Editing a minibinder against a Campylobacter DUF6033 family protein

The target is a DUF6033 family protein from Campylobacter, or possibly one domain of it.

Target sequence: MSIKAMGNIGSEKLYVSENAYNFAKSQNFEKTGKNELLMDLSSKFSNLKIGIGTQPGGQGHGNVAISPRILQKMANDPAEREKYEALLYDLNELKPLTHDWFGGKIVASGTIINDDGSVSGWSIGQSGDAKEQKSATQKLLEELEKLQEKRRLEKQKEKNKDNLLDVKI

Starting binder: MRLILRFTEDIEIDVDISILPPGQYLQIETVVPDPNGRVRVVVYVFPESPDEAVVIVEYFPEGGEDPDVEVEVEVVRRQ

All structures and binding outcomes here are computed predictions, not measurements.

Trial 1 applies E29Y+V32I to the starting binder, the first incumbent. Binder E29 makes a backbone hydrogen bond with target G121, and binder V32 grazes target E12. The pair is expected to make little difference, so the incumbent stays. Y29 keeps the bond and adds packing on G121, while I32 remains peripheral. Strand pairing uses the main chain, which probably explains the tolerance.

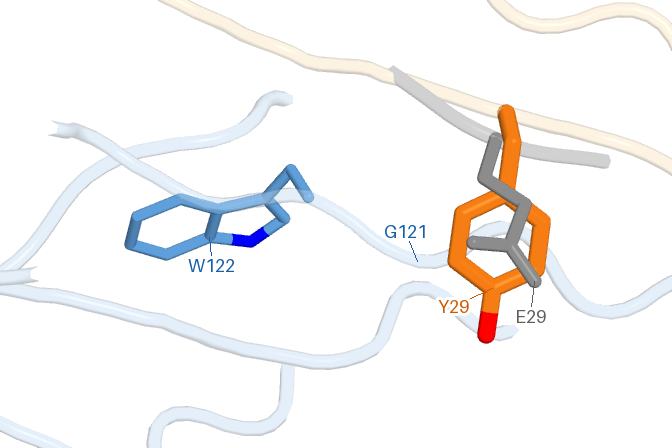
E29Y is shown with target G121 and W122, with the old side chain gray, the new one orange and target residues blue. In every panel, a dashed line is a polar contact in that particular model; the description keeps to bonds found in a majority of the models.

Trial 2 is V73L+V75Y. Binder V73 rests on target helix residues L144 and Q148, and V75 brushes target L141. By the score, the variant is level with the incumbent, which is retained. The binder shifts and neither new residue holds a contact, suggesting that the old contacts are dispensable.

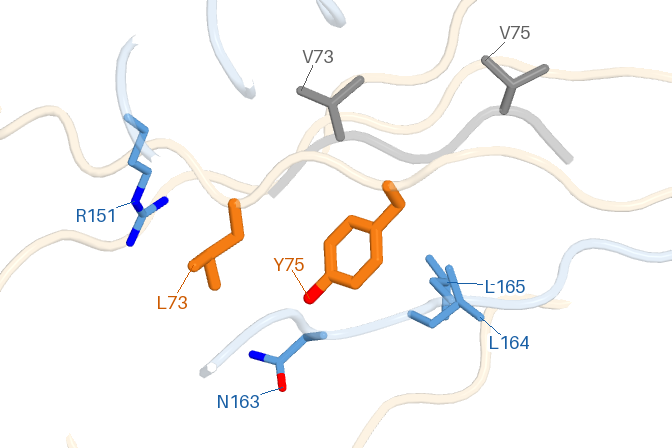
V73L+V75Y is shown with target R151, N163, L164 and L165, the old binder overlaid on the new pose.

Trial 3 is I11Q+I56V. Binder I11, in strand 2, has no stable target contact, while I56, in strand 5, lies against target L144. The pair is expected to help and becomes the incumbent. Q11 packs on target N114 and hydrogen bonds to target S118, while V56 only skims target L141 and L144. The binder resettles, bringing its I13 onto target P56 and I112. An amide plausibly suits the polar patch, though the two edits cannot be separated.

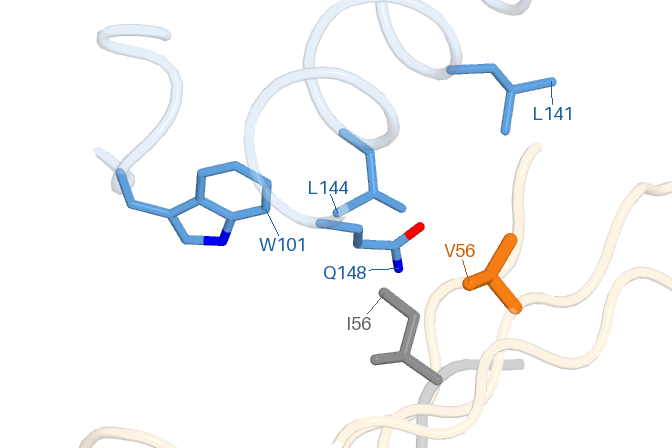
I56V is shown with target W101, L141, L144 and Q148.

Trial 4 is Q24I+V32L. Binder Q24, in strand 3, packs on target I124 and Q126 and hydrogen bonds to the latter. V32 has no lasting contact. The variant is inferior by the score and is dropped. I24 preserves the packing, but its hydrocarbon side chain cannot hydrogen bond, and L32 reaches nothing. The missing bond may matter, although the pose also moves, breaking the bond from binder Y44 to target W101.

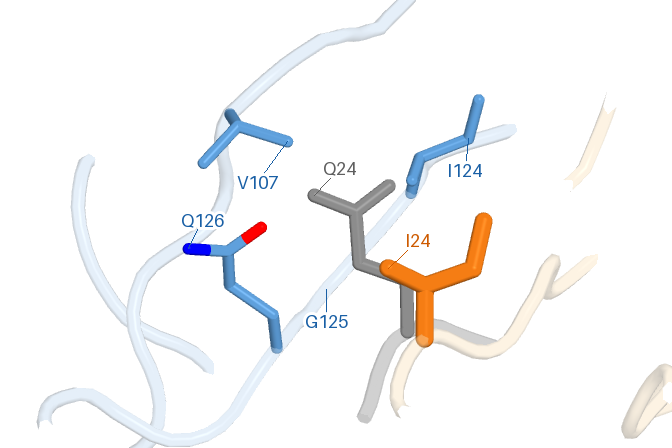
Q24I is shown with target V107, I124, G125 and Q126.

Trial 5 is Q27L+V71T. Binder Q27 pairs with target S123 through the backbone, and loop residue V71 leans on target Q148. These edits are expected to hurt and are discarded. L27 keeps the pairing and T71 forms a backbone hydrogen bond to Q148, but the shifted binder loses the salt bridge from its R38 to target E12. Leucine may be a poor neighbour for the polar serine, though either edit could be responsible.

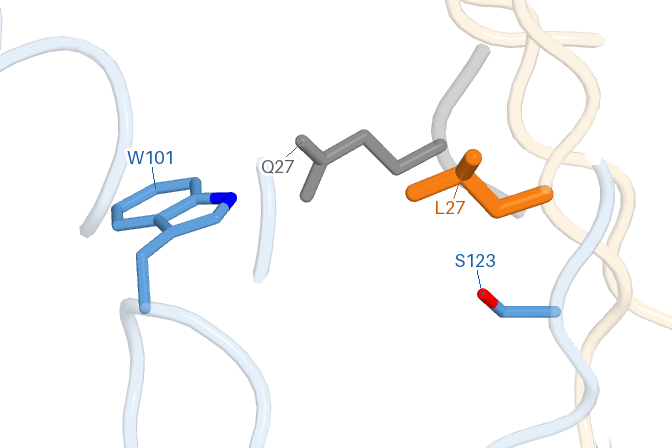
Q27L is shown with target W101 and S123.

Trial 6 is E29W+E74D. Binder E29 pairs with target G121, and E74 lightly touches target V167. The score hardly separates variant from incumbent, so neither edit is kept. W29 retains the backbone bond and lies on G121, while D74 is out of contact. As with tyrosine, the added ring appears to buy little.

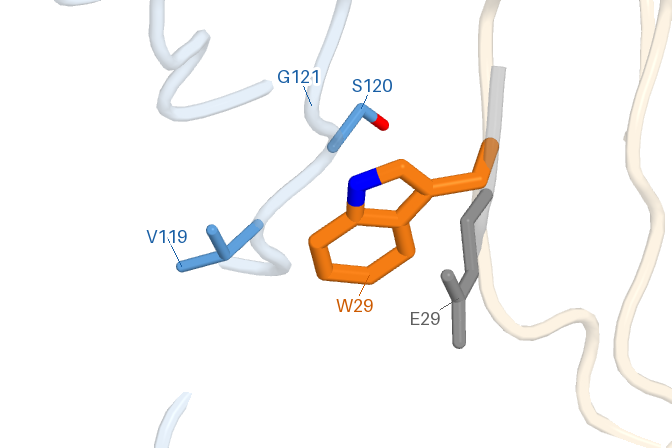
E29W is shown with target V119, S120 and G121.

Trial 7 is L5I+L26Q. Binder L5 grazes target L165 and D166, while L26, in strand 3, sits against target P56 and W122. The result is inferior by the score, leaving the incumbent in place. I5 loses contact, Q26 only brushes its neighbours, and the binder moves. A polar amide is probably a poor substitute for leucine against the proline and tryptophan rings.

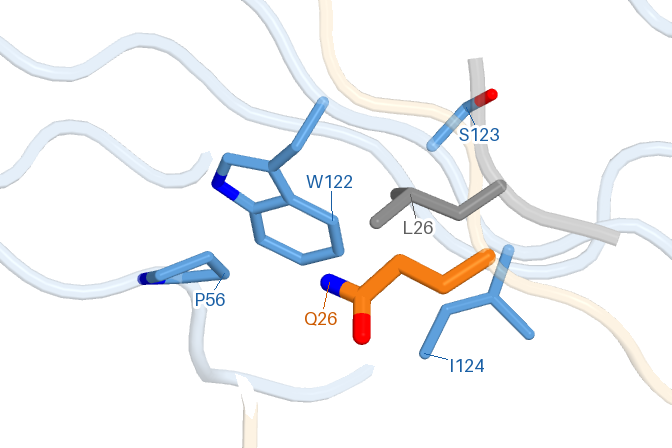
L26Q is shown with target P56, W122, S123 and I124.

Trial 8 is Q27K+G63S. Binder Q27 has its backbone bond to target S123, and loop residue G63 has no steady partner. The variant is superior by the score and takes over as incumbent. K27 keeps the pairing, S63 stays off the target, and in the adjusted pose binder T30 bonds to the backbone of target V119. Together with trial 5, this hints that position 27 prefers a polar side chain, but the contacts offer no clear explanation.

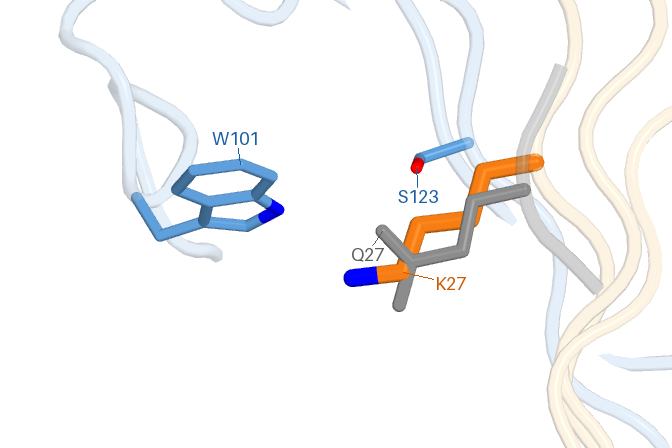
Q27K is shown with target W101 and S123.

Trial 9 is E12V+P33L. Binder E12, in strand 2, skims target T54 and N114, and P33, in strand 3, grazes target S11. The edits are expected to help, and both are carried forward. V12 makes a backbone hydrogen bond to T54, and L33 packs on S11. Binder D10 gains a salt bridge to target R69 and a backbone bond to target D115, despite sharing that aspartate's charge. Valine favors strands and removes a negative charge, which may help seat this segment, though L33 could also contribute.

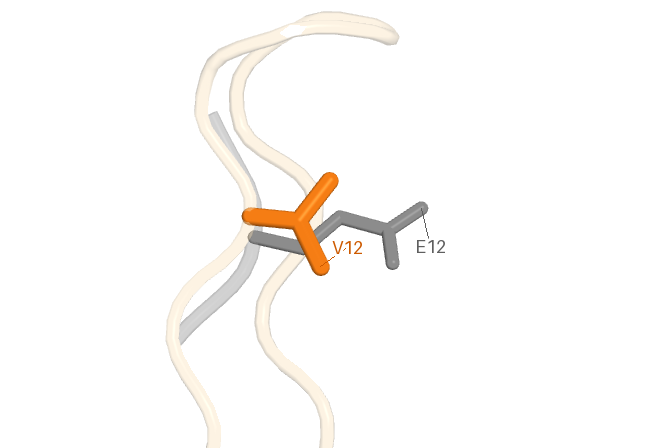
E12V is shown with no target residue near enough to draw.

Trial 10 is Q11E+L26M. Binder Q11 touches target N114 and D116 and hydrogen bonds to target S118, while L26 rests on target P56 and W122. The pair is expected to hurt greatly and is rejected. E11 bonds to target S120 instead, M26 trades W122 for target I124, and the displaced D10 loses its salt bridge. Repulsion between E11 and target D116 is a plausible cause, as is the lost packing on tryptophan.

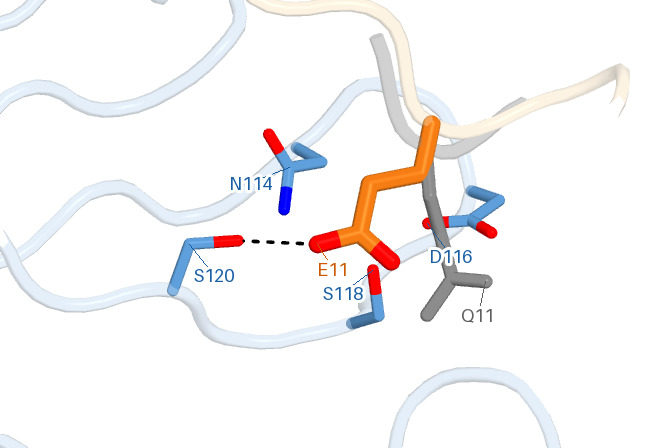
Q11E is shown with target N114, D116, S118 and S120.

Trial 11 is E29R+D51K. Binder E29 pairs with target G121, and loop residue D51 brushes target I169. By the score, the variant is far inferior, and the incumbent stands. R29 keeps the backbone bond and K51 makes no contact, but the pose changes and binder D10, Q11 and V12 all lose interactions. Two charge reversals may upset the overall electrostatics, although the local contacts do not reveal which matters.

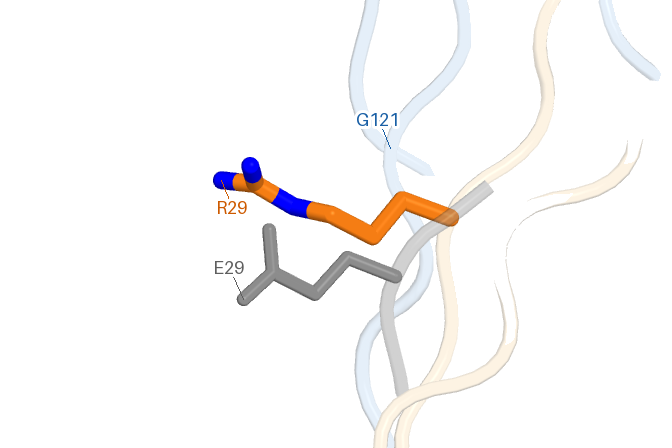
E29R is shown with target G121.

Trial 12 is M1Q+I28F. Binder M1 packs on target I169, and I28, in strand 3, lightly touches target P56, G121 and W122. A large setback is expected, so both edits are left behind. Q1 loses contact, while F28 presses on target P56 and S120. The binder moves, and its D10 loses the salt bridge and backbone bonds. The ring may be too bulky here, and losing the methionine contact may add to the cost.

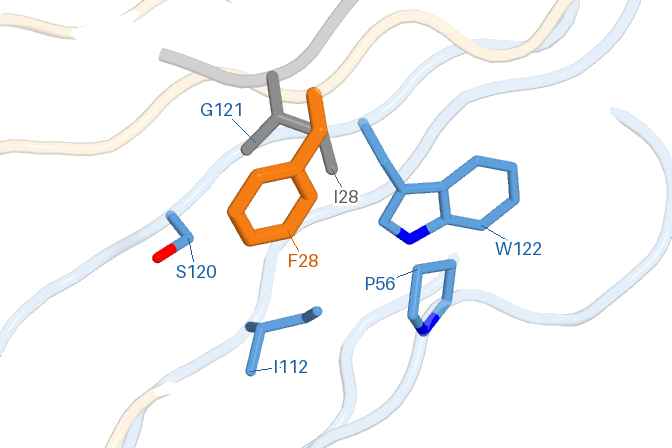
I28F is shown with target P56, I112, S120, G121 and W122.

Trial 13 is L3E+D66P. Binder L3, in strand 1, grazes target I169, and loop residue D66 has no stable contact. This variant is much inferior by the score and is set aside. Neither new residue engages the target, yet the pose shifts and the D10 salt bridge breaks. The cause may lie within the binder, through a charge replacing a hydrophobic strand residue or a proline constraining the loop.

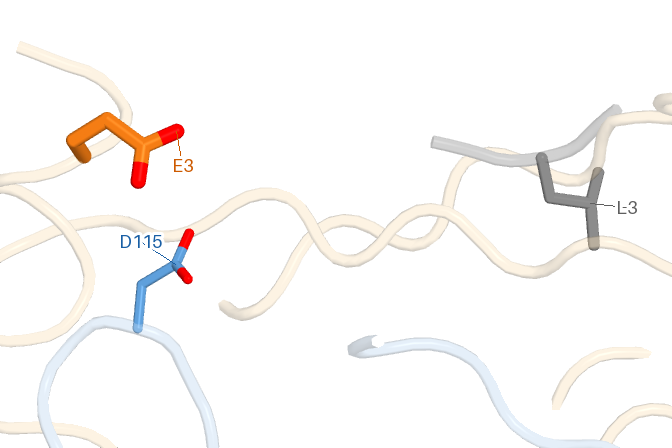
L3E is shown with target D115, the old binder overlaid on the new pose.

Trial 14 is D14S+P67D. Binder D14, in strand 2, has a backbone bond to target T54 and packs on target Q55. P67 skims target N163. The edits are expected neither to help nor to hurt, and the incumbent remains. S14 keeps the bond without the packing, and D67 touches nothing. The main chain seems to do the useful work at position 14.

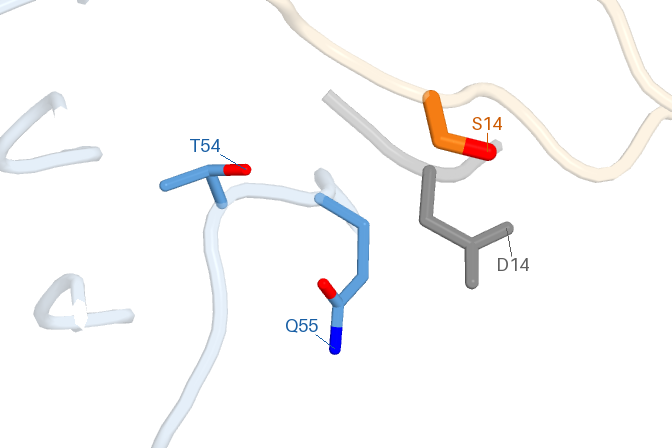
D14S is shown with target T54 and Q55.

Trial 15 is V15Y+R38Y. Binder V15, in strand 2, lies on target P56, and R38, in strand 4, forms a salt bridge with target E12. The pair is expected to hurt severely and is not adopted. Y15 still meets P56, but Y38 has no steady contact, and the repositioned D10 loses target R69. The missing positive charge, crowding by Y15, or both could be responsible.

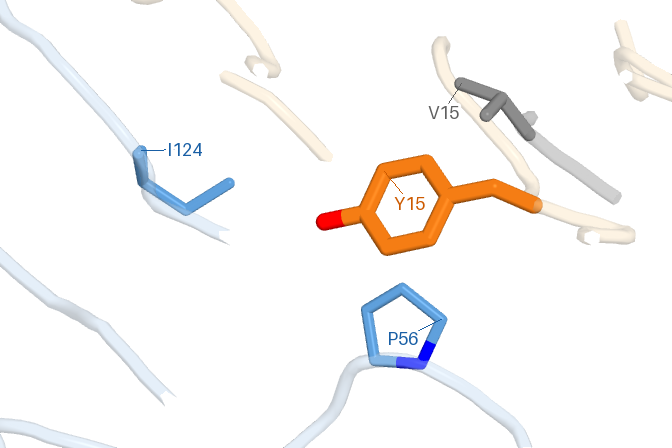
V15Y is shown with target P56 and I124, the old binder overlaid on the new pose.

Trial 16 is I19S+E29S. Binder loop residue I19 brushes target P56, G57 and I124, and E29 pairs with target G121. The score is essentially unchanged, as is the incumbent. The pose shifts and S19 is out of contact, but S29 keeps the backbone bond. Side-chain size again seems unimportant at position 29.

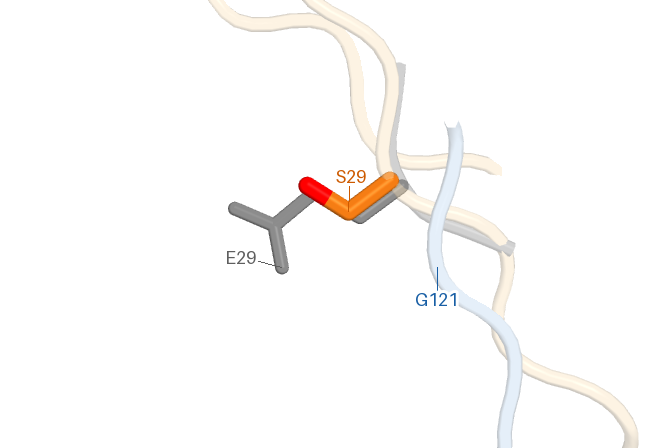
E29S is shown with target G121.

The best design comes from trial 9 and carries I11Q+E12V+Q27K+P33L+I56V+G63S. It is far superior to the start by the score, with a confidently predicted interface.

Final binder: MRLILRFTEDQVIDVDISILPPGQYLKIETVVLDPNGRVRVVVYVFPESPDEAVVVVEYFPESGEDPDVEVEVEVVRRQ

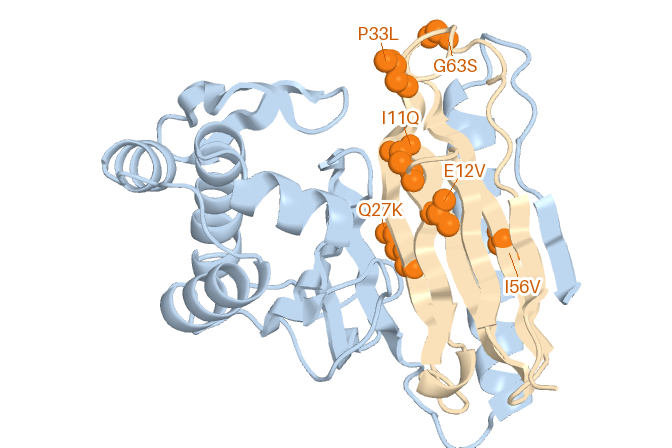
The final complex is shown with the target pale blue, the binder pale orange and side chains that differ from the start as orange spheres.

The predictions favor a binder that pairs its backbone with this target. Binder positions 23, 25, 27 and 29 run along target S127 to G121, positions 55 and 57 pair with target V167 and L165, and positions 12 and 14 bond to target T54. Positions 14 and 29 tolerate serine, and aromatics at 29 add no predicted benefit.

Among side chains, the predictions favor leucine at binder position 26 against target P56 and W122, with moderately sized hydrophobic residues at 13, 15 and 28. Binder Y25, Y44 and F46, never edited, supply aromatic packing around target F102, L140 and L144. Neutral hydrogen-bonding residues suit binder positions 11 and 24, lysine suits 27, and valine and leucine suit 12 and 33. Opposite charges pair binder D10 with target R69 and binder R38 with target E12. The D10 bridge disappears in every large setback, though perhaps as a symptom of the shifted pose.

The predictions disfavor an acid at binder position 11, replacing L26, large rings at 15 or 28, removing R38, reversing the charges at 29 and 51 together, and combining L3E with D66P. Because every trial pairs two edits, preferences at individual positions remain inferences.